# Substitutions in a nanobody directed at an archaeal phosphoribosyltransferase domain

Target, a phosphoribosyltransferase domain-containing protein from a Candidatus Pacearchaeota archaeon: MDFPEEFIRRGQFKLHSGDLSNKLYDVNSMLTNEQWFDFIKVGIPLGDYTYVGIATAGAIIASHFKPYAMVKDKELKGEVLGRYVLIDDVCTTERSLRDAIKIIGRLPEHIFVVVDRRTSKDLGINALFEV

Starting nanobody: QVQLQESGGGLVQAGGSLRLSCAASRSISYFAIMNWYRQPPGMQRELVATIYISNFTDYADSVKGRFTISRDRARNTVYLQMNSLKPEDTGVYYCNAREFSPRGGGGGEYWGQGTQVTVSS

The predicted pose of the binder on its target:
């Protein structure tokens, strides 16, 4: 399944990485739709994990799983006990993921993103969409 | 409606391998969760392997390290590679799909008719 066209924003965008792009994958708007949010949640592995989300969209997604923690403003909110799943919305350069892992202090059991748009794939990531 | 058709079952000696296929009547990318179940003779149906739309996989403890679930989205097919087969792996293997449609319509759960796997000692 291709990423839904209704959530692709086209134009000239400066990504968090600083790179320019003619596409933005609007996961935040996608999360306001009940059917799309339910679809995203079904893609996340259930198990004995803490679910850790990177603010903002990653944290919104992760908050629907328990136990829950988030990374916001370079700080861990909540506790990460045992194995964890790290959750973010769009991955381009892996920088947000690597920063979160450093803050938590150990590797996640799994990494989930809604959209994988990486050009260099160093981390193992489970993605709902690859673009 | 989605139709699922299993194939690849048969008779095999212990220690052997089989690959099961599950062909879907339409695009597999609408299936959020695909499963293999098995029903041993005289027993209840049990979950064997799961693949999520995100390609995360999970397995029953009894088959970990021996079985591998995979999919080919271009062929609308899910596979179960079964290695190091044992007599206790004997049973009818069923493909199962849970469809999730974010645009509405087409949600549900679907079952194939099953394929027999017999592992002789």
């Amino acid at each position: 399944m291709d990423f839904p066209e209704e959530f692709i924003r086209r134009g000239q965008f400066k990504l968090h990485s600083g790179d320019l792009s003619n596409k933005l994958y609007d996961v935040n708007s996608m999360l306001t739709n009940e059917q799309w949010f339910d679809f995203i949640k079904v893609g996340i592995p259930l198990g004995d994990y803490t679910y850790v989300g990177i603010a903002t969209a990653g944290a919104i997604i992760a908050s629907h799983f328990k136990p829950y923690a988030m990374v916001k403003d370079k700080e861990l909110k909540g506790e990460v006990l045992g194995r964890y799943v790290l959750i973010d919305d769009v991955c381009t350069t892996e920088r947000s993921l690597r920063d979160a892992i450093k803050i938590i202090g150990r590797l996640p059991e799994h990494i989930f993103v809604v959209v994988d748009r990486r050009t260099s794939k160093d981390l193992g990531i489970n993605a709902l969409f690859e673009v | 409606q989605v139709q699922l058709q299993e194939s690849g079952g048969g008779l095999v000696q212990a220690g052997g391998s089989l690959r099961l296929s599950c062909a879907a009547s339409r695009s597999i990318s609408y299936f959020a969760i695909m499963n293999w179940y098995r029903q041993p003779p005289g027993m209840q149906r049990e979950l064997v392997a799961t693949i999520y739309i995100s390609n995360f996989t999970d397995y029953a403890d009894s088959v970990k390290g021996r079985f591998t679930i995979s999919r080919d989205r271009a062929r609308n097919t899910v596979y179960l590679q079964m290695n190091s087969l044992k007599p206790e792996d004997t049973g009818v293997y069923y493909c199962n799909a849970r469809e999730f449609s974010p645009r509405g319509g087409g949600g549900g759960e679907y079952w194939g008719q099953g394929t027999q796997v017999t592992v002789s000692s």

The site was largely nonpolar. Nanobody CDR1 lay against target Met1 and Val42, while CDR2 met target Gly43, Pro45, His110, Phe112 and Asn126. CDR3 covered the target helix bearing Gln35, Trp36, Asp38 and Phe39 and reached Glu6. Numbering was sequential along each chain, without an antibody scheme.

All structures and binding effects were computed rather than measured, with designs compared by a model's score for the interface.

## Round 1: S29D+R103Y

S29D+R103Y was superior to the starting design by the score. In CDR1, Asp29 kept serine's contact with target Met1 and added a hydrogen bond to its backbone. In CDR3, Tyr103 gave up arginine's salt bridge to target Glu6 but still lay against Trp36, a natural partner for an aromatic ring. The pair became the current lead, although their separate contributions were unresolved.

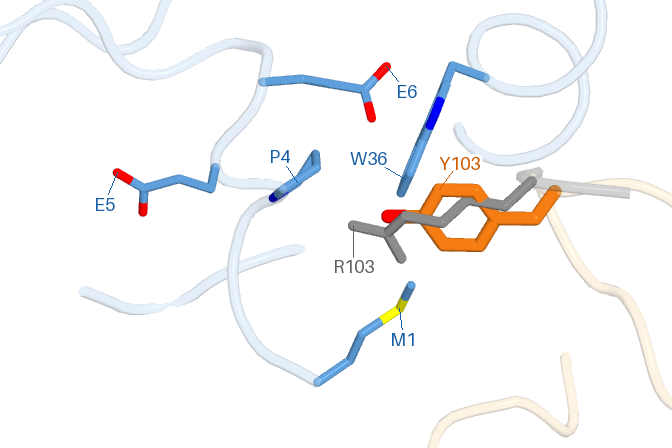
R103Y near target Met1, Glu6 and Trp36, with the old side chain gray, the new one orange and target residues blue. Here and below, any dashes link polar atoms that lie close in one sampled model; a bond that most other predictions lack is treated as absent in the text.

## Round 2: P102L

The calculation strongly disfavored P102L. Pro102 of CDR3 had rested against target Met1, Trp36 and Phe39, whereas the leucine variant could not be placed reliably. Leucine is also nonpolar, so proline's compact shape or backbone restraint probably mattered.

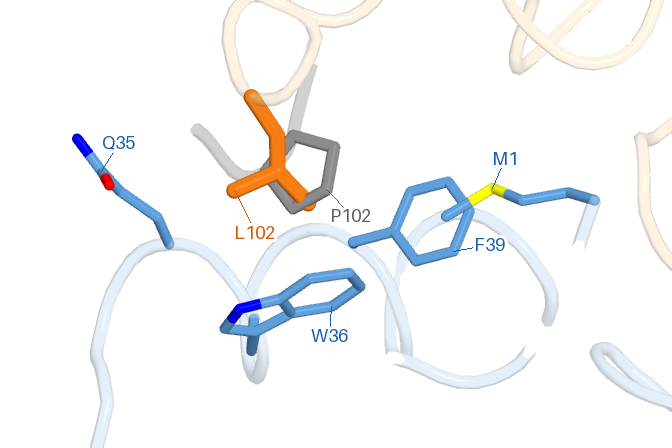
P102L with target Met1, Gln35, Trp36 and Phe39.

## Round 3: Y30D+Y52F+F56W

With Y30D+Y52F+F56W, the modelled interaction became much weaker, and no dependable pose emerged. Nanobody Tyr30 had contacted target Met1, while Tyr52 and Phe56 of CDR2 shared target Pro45. A charge beside methionine or an oversized ring at position 56 could have been responsible, but neither was tested alone.

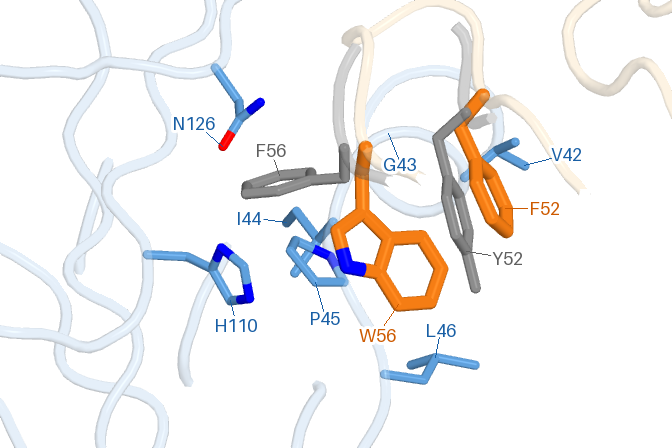
F56W and Y52F with target Pro45, His110 and Asn126.

## Round 4: Y103S

Y103S was far inferior by the score and left the binding mode uncertain. Serine was presumably too short to replace the tyrosine ring against target Trp36.

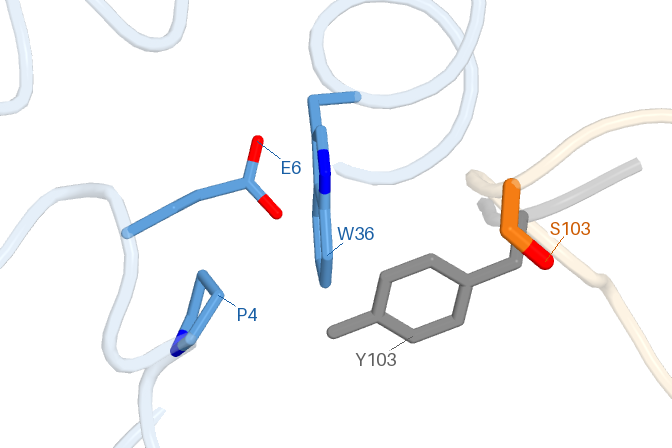
Y103S with target Pro4, Glu6 and Trp36.

## Round 5: Y30F+A32V+F56Y

The calculation favored Y30F+A32V+F56Y, which became the current lead. In CDR1, Phe30 and Val32 kept their predecessors' contacts with target Met1 and Val42, respectively, and both now reached Phe39, plausibly covering that nonpolar face more fully. Nanobody Tyr56 retained target Pro45 and His110 but lost Asn126. Elsewhere, Tyr103 gained a hydrogen bond to target Glu6, while Asp29 lost its bond to the Met1 backbone.

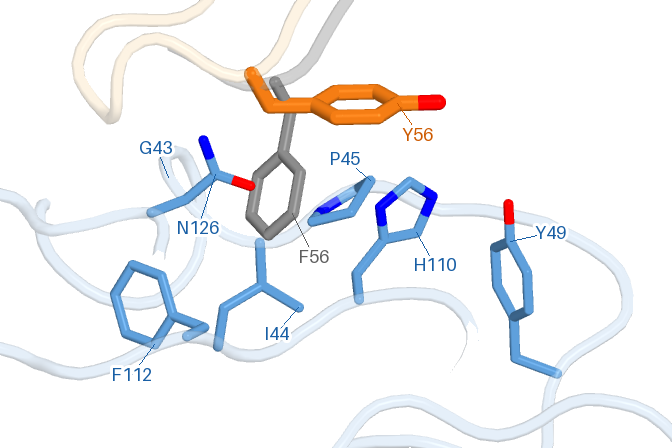
F56Y with target Pro45, His110, Phe112 and Asn126.

## Round 6: S101R+P102L

S101R+P102L greatly weakened the modelled interaction, and the complex could not be predicted with confidence. In CDR3, Ser101 had made no persistent contact, whereas Pro102 had met target Gln35, Trp36 and Phe39. Given round 2, losing proline may have sufficed.

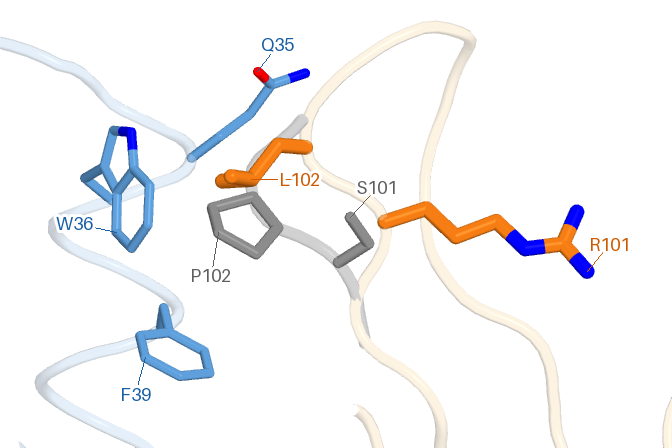
P102L and S101R with target Gln35, Trp36 and Phe39.

## Round 7: S54G+Y56K

S54G+Y56K was heavily disfavored by the calculation, and the nanobody shifted. In CDR2, Ser54 had hydrogen-bonded to the target Gly43 backbone and touched Phe112; glycine only grazed target Asn126, Ala127 and Leu128. Nanobody Lys56 kept target Pro45 but lost His110. Removing both a hydroxyl and a ring probably loosened the loop's hold.

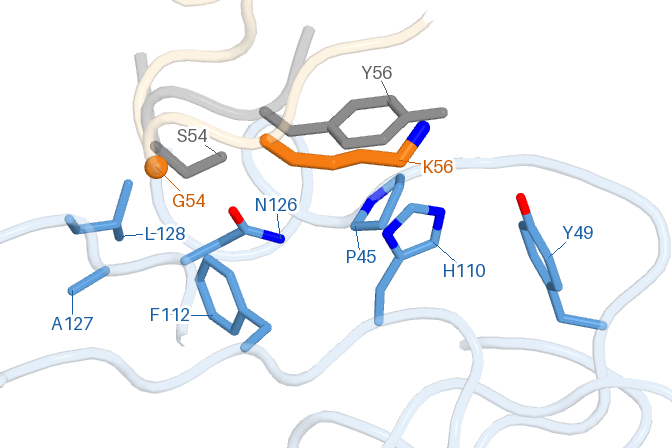
S54G and Y56K with target Pro45, His110, Phe112 and Asn126 to Leu128.

## Round 8: P102G

By the score, P102G fell far below the current lead, with no reliable pose. Glycine removed the ring that had met target Gln35, Trp36 and Phe39 and probably made CDR3 more flexible. Thus neither a larger nor a smaller residue had replaced proline.

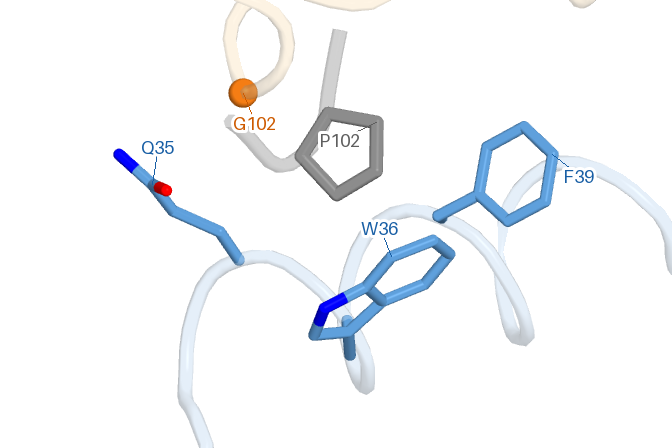
P102G with target Gln35, Trp36 and Phe39.

## Round 9: Y56F

The modelled interaction grew stronger with Y56F, and this reversion was carried forward. Either ring contacted target Pro45 and His110, and nanobody Tyr103 lost its hydrogen bond to target Glu6, so the contacts did not explain the gain. The result suggested that the benefit in round 5 had come from Y30F, A32V or both.

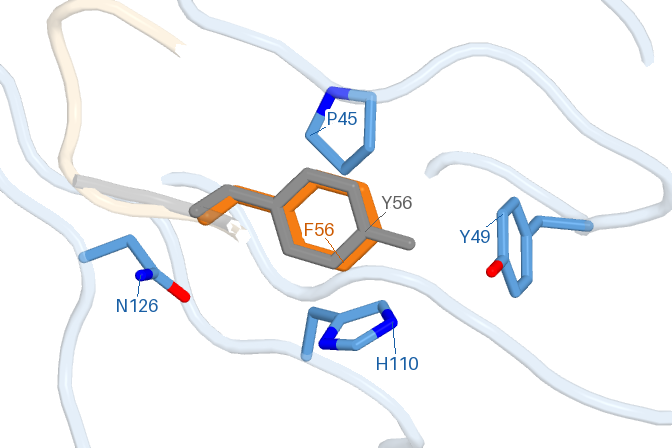
Y56F with target Pro45, Tyr49, His110 and Asn126.

## Round 10: D29E+F30R+P102L

D29E+F30R+P102L proved markedly inferior by the score. Nanobody Glu29 hydrogen-bonded to the target Met1 backbone, but Arg30 lost phenylalanine's contacts with Met1 and Phe39. In CDR3, Leu102 gained a backbone hydrogen bond to target Gln35 but lost Phe39, and Tyr103 left Trp36. The new polar contacts apparently could not offset the lost nonpolar packing.

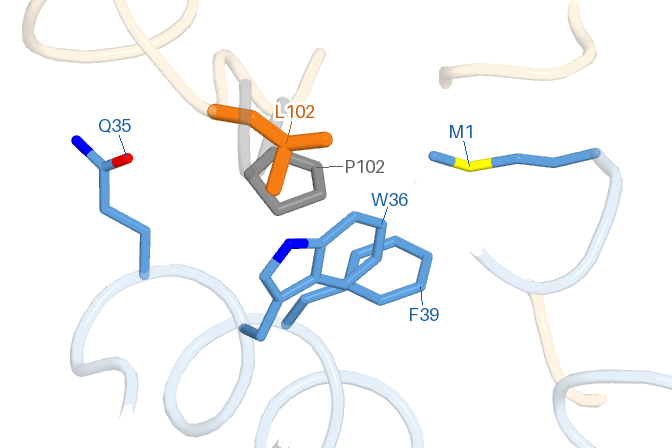
P102L with target Met1, Gln35, Trp36 and Phe39.

## Round 11: Y52N+S54Y

Y52N+S54Y was favored by the calculation and became the current lead. Nanobody Ser54 had touched target Gly43 and Phe112; Tyr54 additionally reached Ile40, Ile44, Asn126, Ala127 and Leu128, with its hydroxyl bonded to the Ile40 backbone. Nanobody Asn52 gave up tyrosine's contact with target Pro45 and took over serine's hydrogen bond to the Gly43 backbone.

The substitutions thus appeared complementary, one filling a largely nonpolar recess and the other preserving a polar contact. Tyr103 also regained its bond to target Glu6, and framework Arg73 reached target Met1.

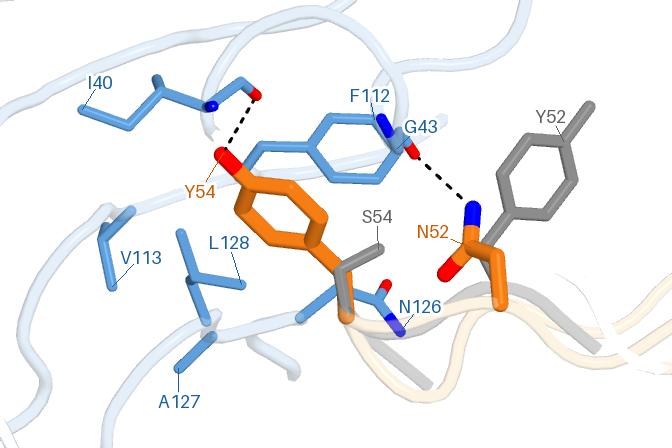
S54Y and Y52N with target Ile40, Gly43, Phe112 and Asn126 to Leu128.

## Round 12: D29P+Y103D

After D29P+Y103D, the modelled interaction was much weaker. Nanobody Pro29 scarcely reached target Met1, and Asp103 only brushed target Gln35, losing tyrosine's contacts with Glu6 and Trp36. A short acidic side chain seemed ill suited to that aromatic and acidic patch. CDR2 also lost its backbone hydrogen bonds to target Asn126.

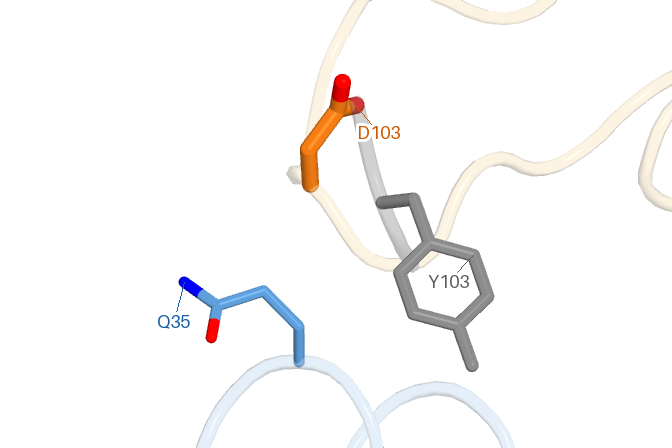
Y103D with target Gln35, the old binder superimposed on the new pose.

## Round 13: F56L+Y103L

The calculation placed F56L+Y103L far below the current lead, and the pose moved. Nanobody Phe56 had contacted target Pro45, His110, Phe112 and Asn126, while Tyr103 had met Glu6 and Trp36. Neither leucine held a lasting contact, suggesting that hydrophobicity could not replace a flat ring at one or both positions.

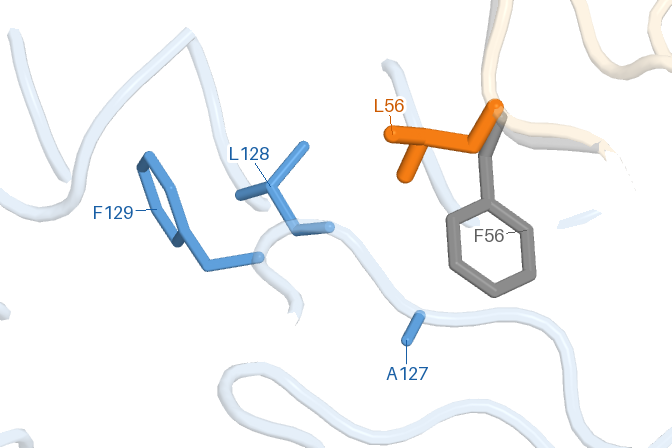
F56L with target Ala127, Leu128 and Phe129, the old binder superimposed on the new pose.

## Round 14: R98S

R98S left the score essentially unchanged and was not adopted. Arg98 of CDR3 had only skimmed target Val42, and serine made no regular contact, consistent with a peripheral position.

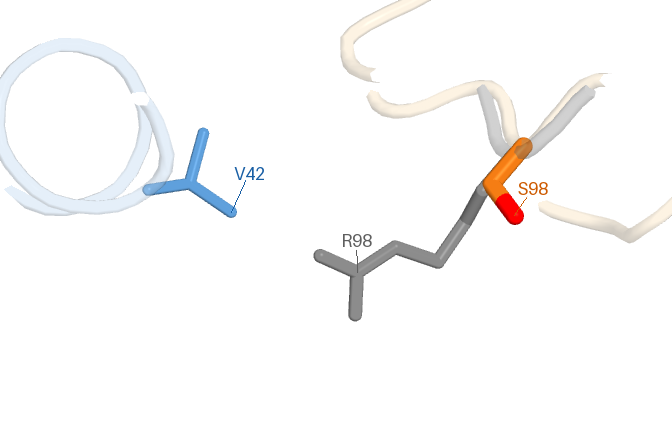
R98S with target Val42.

## Round 15: D29S+V32F+Y103S

D29S+V32F+Y103S was strongly disfavored by the calculation. Nanobody Ser29 still touched target Met1, but the bulkier Phe32 retained Val42 without Phe39. Nanobody Ser103 lost both target Glu6 and Trp36 and, in light of round 4, could have accounted for much of the decline.

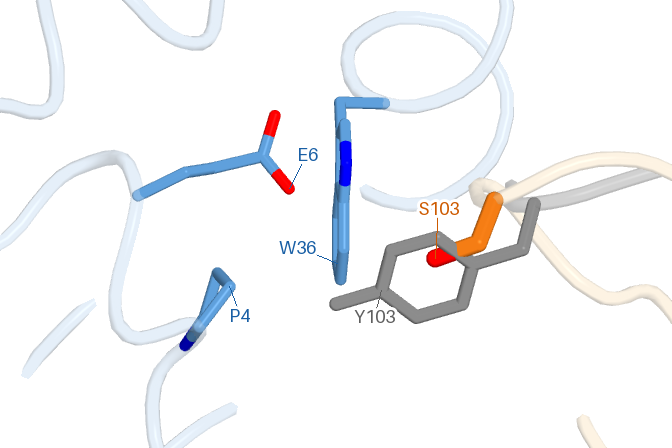
Y103S with target Pro4, Glu6 and Trp36.

## Round 16: V32A+Y54S+R98L

V32A+Y54S+R98L was inferior by the score. Nanobody Ala32 lost target Phe39, while Ser54 bonded to the target Gly43 backbone again but gave up most of tyrosine's packing. Like serine before it, Leu98 made no steady contact, so the two reversions were the likelier cause.

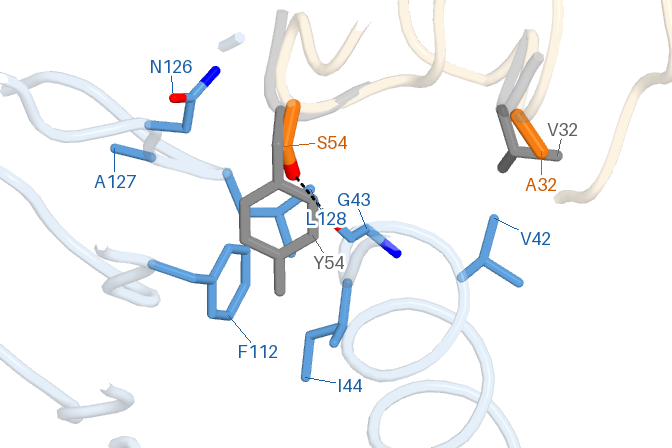
Y54S and V32A with target Val42, Gly43, Phe112 and Asn126 to Leu128.

## Final design and target preferences

The best design was that of round 11, carrying S29D+Y30F+A32V+Y52N+S54Y+R103Y. It was far superior to the start by the score, and its interface was predicted with confidence.

Final nanobody: QVQLQESGGGLVQAGGSLRLSCAASRSIDFFVIMNWYRQPPGMQRELVATINIYNFTDYADSVKGRFTISRDRARNTVYLQMNSLKPEDTGVYYCNAREFSPYGGGGGEYWGQGTQVTVSS

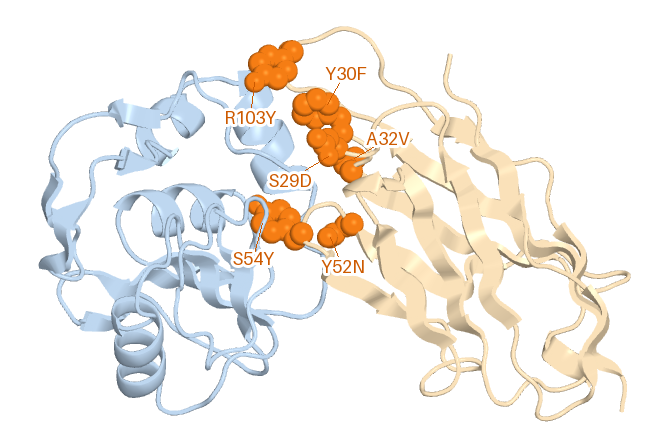
The final complex, with the target pale blue, the nanobody pale orange and side chains differing from the start as orange spheres.

The predictions favored nonpolar coverage of the target helix by CDR1 and CDR3. Nanobody Phe30 and Val32 shared target Phe39 with Pro102 and the unvaried Phe100. Position 102 called for proline, and position 103 for a large side chain able to lie against target Trp36, with tyrosine serving in the best design.

In CDR2, the predictions favored Tyr54 between target Ile40, Phe112 and Leu128, paired with Asn52 bonding to the target Gly43 backbone. Phenylalanine was preferred to tyrosine at position 56, against target Pro45 and His110. Nanobody Arg98 appeared dispensable, and the benefit of Asp29 was never isolated.

The clearest substitutions to avoid were leucine or glycine at nanobody position 102 and serine at 103. Charges at 30, nonaromatic residues at 56, and aspartate or leucine at 103 were also disfavored, although only in combination with other changes.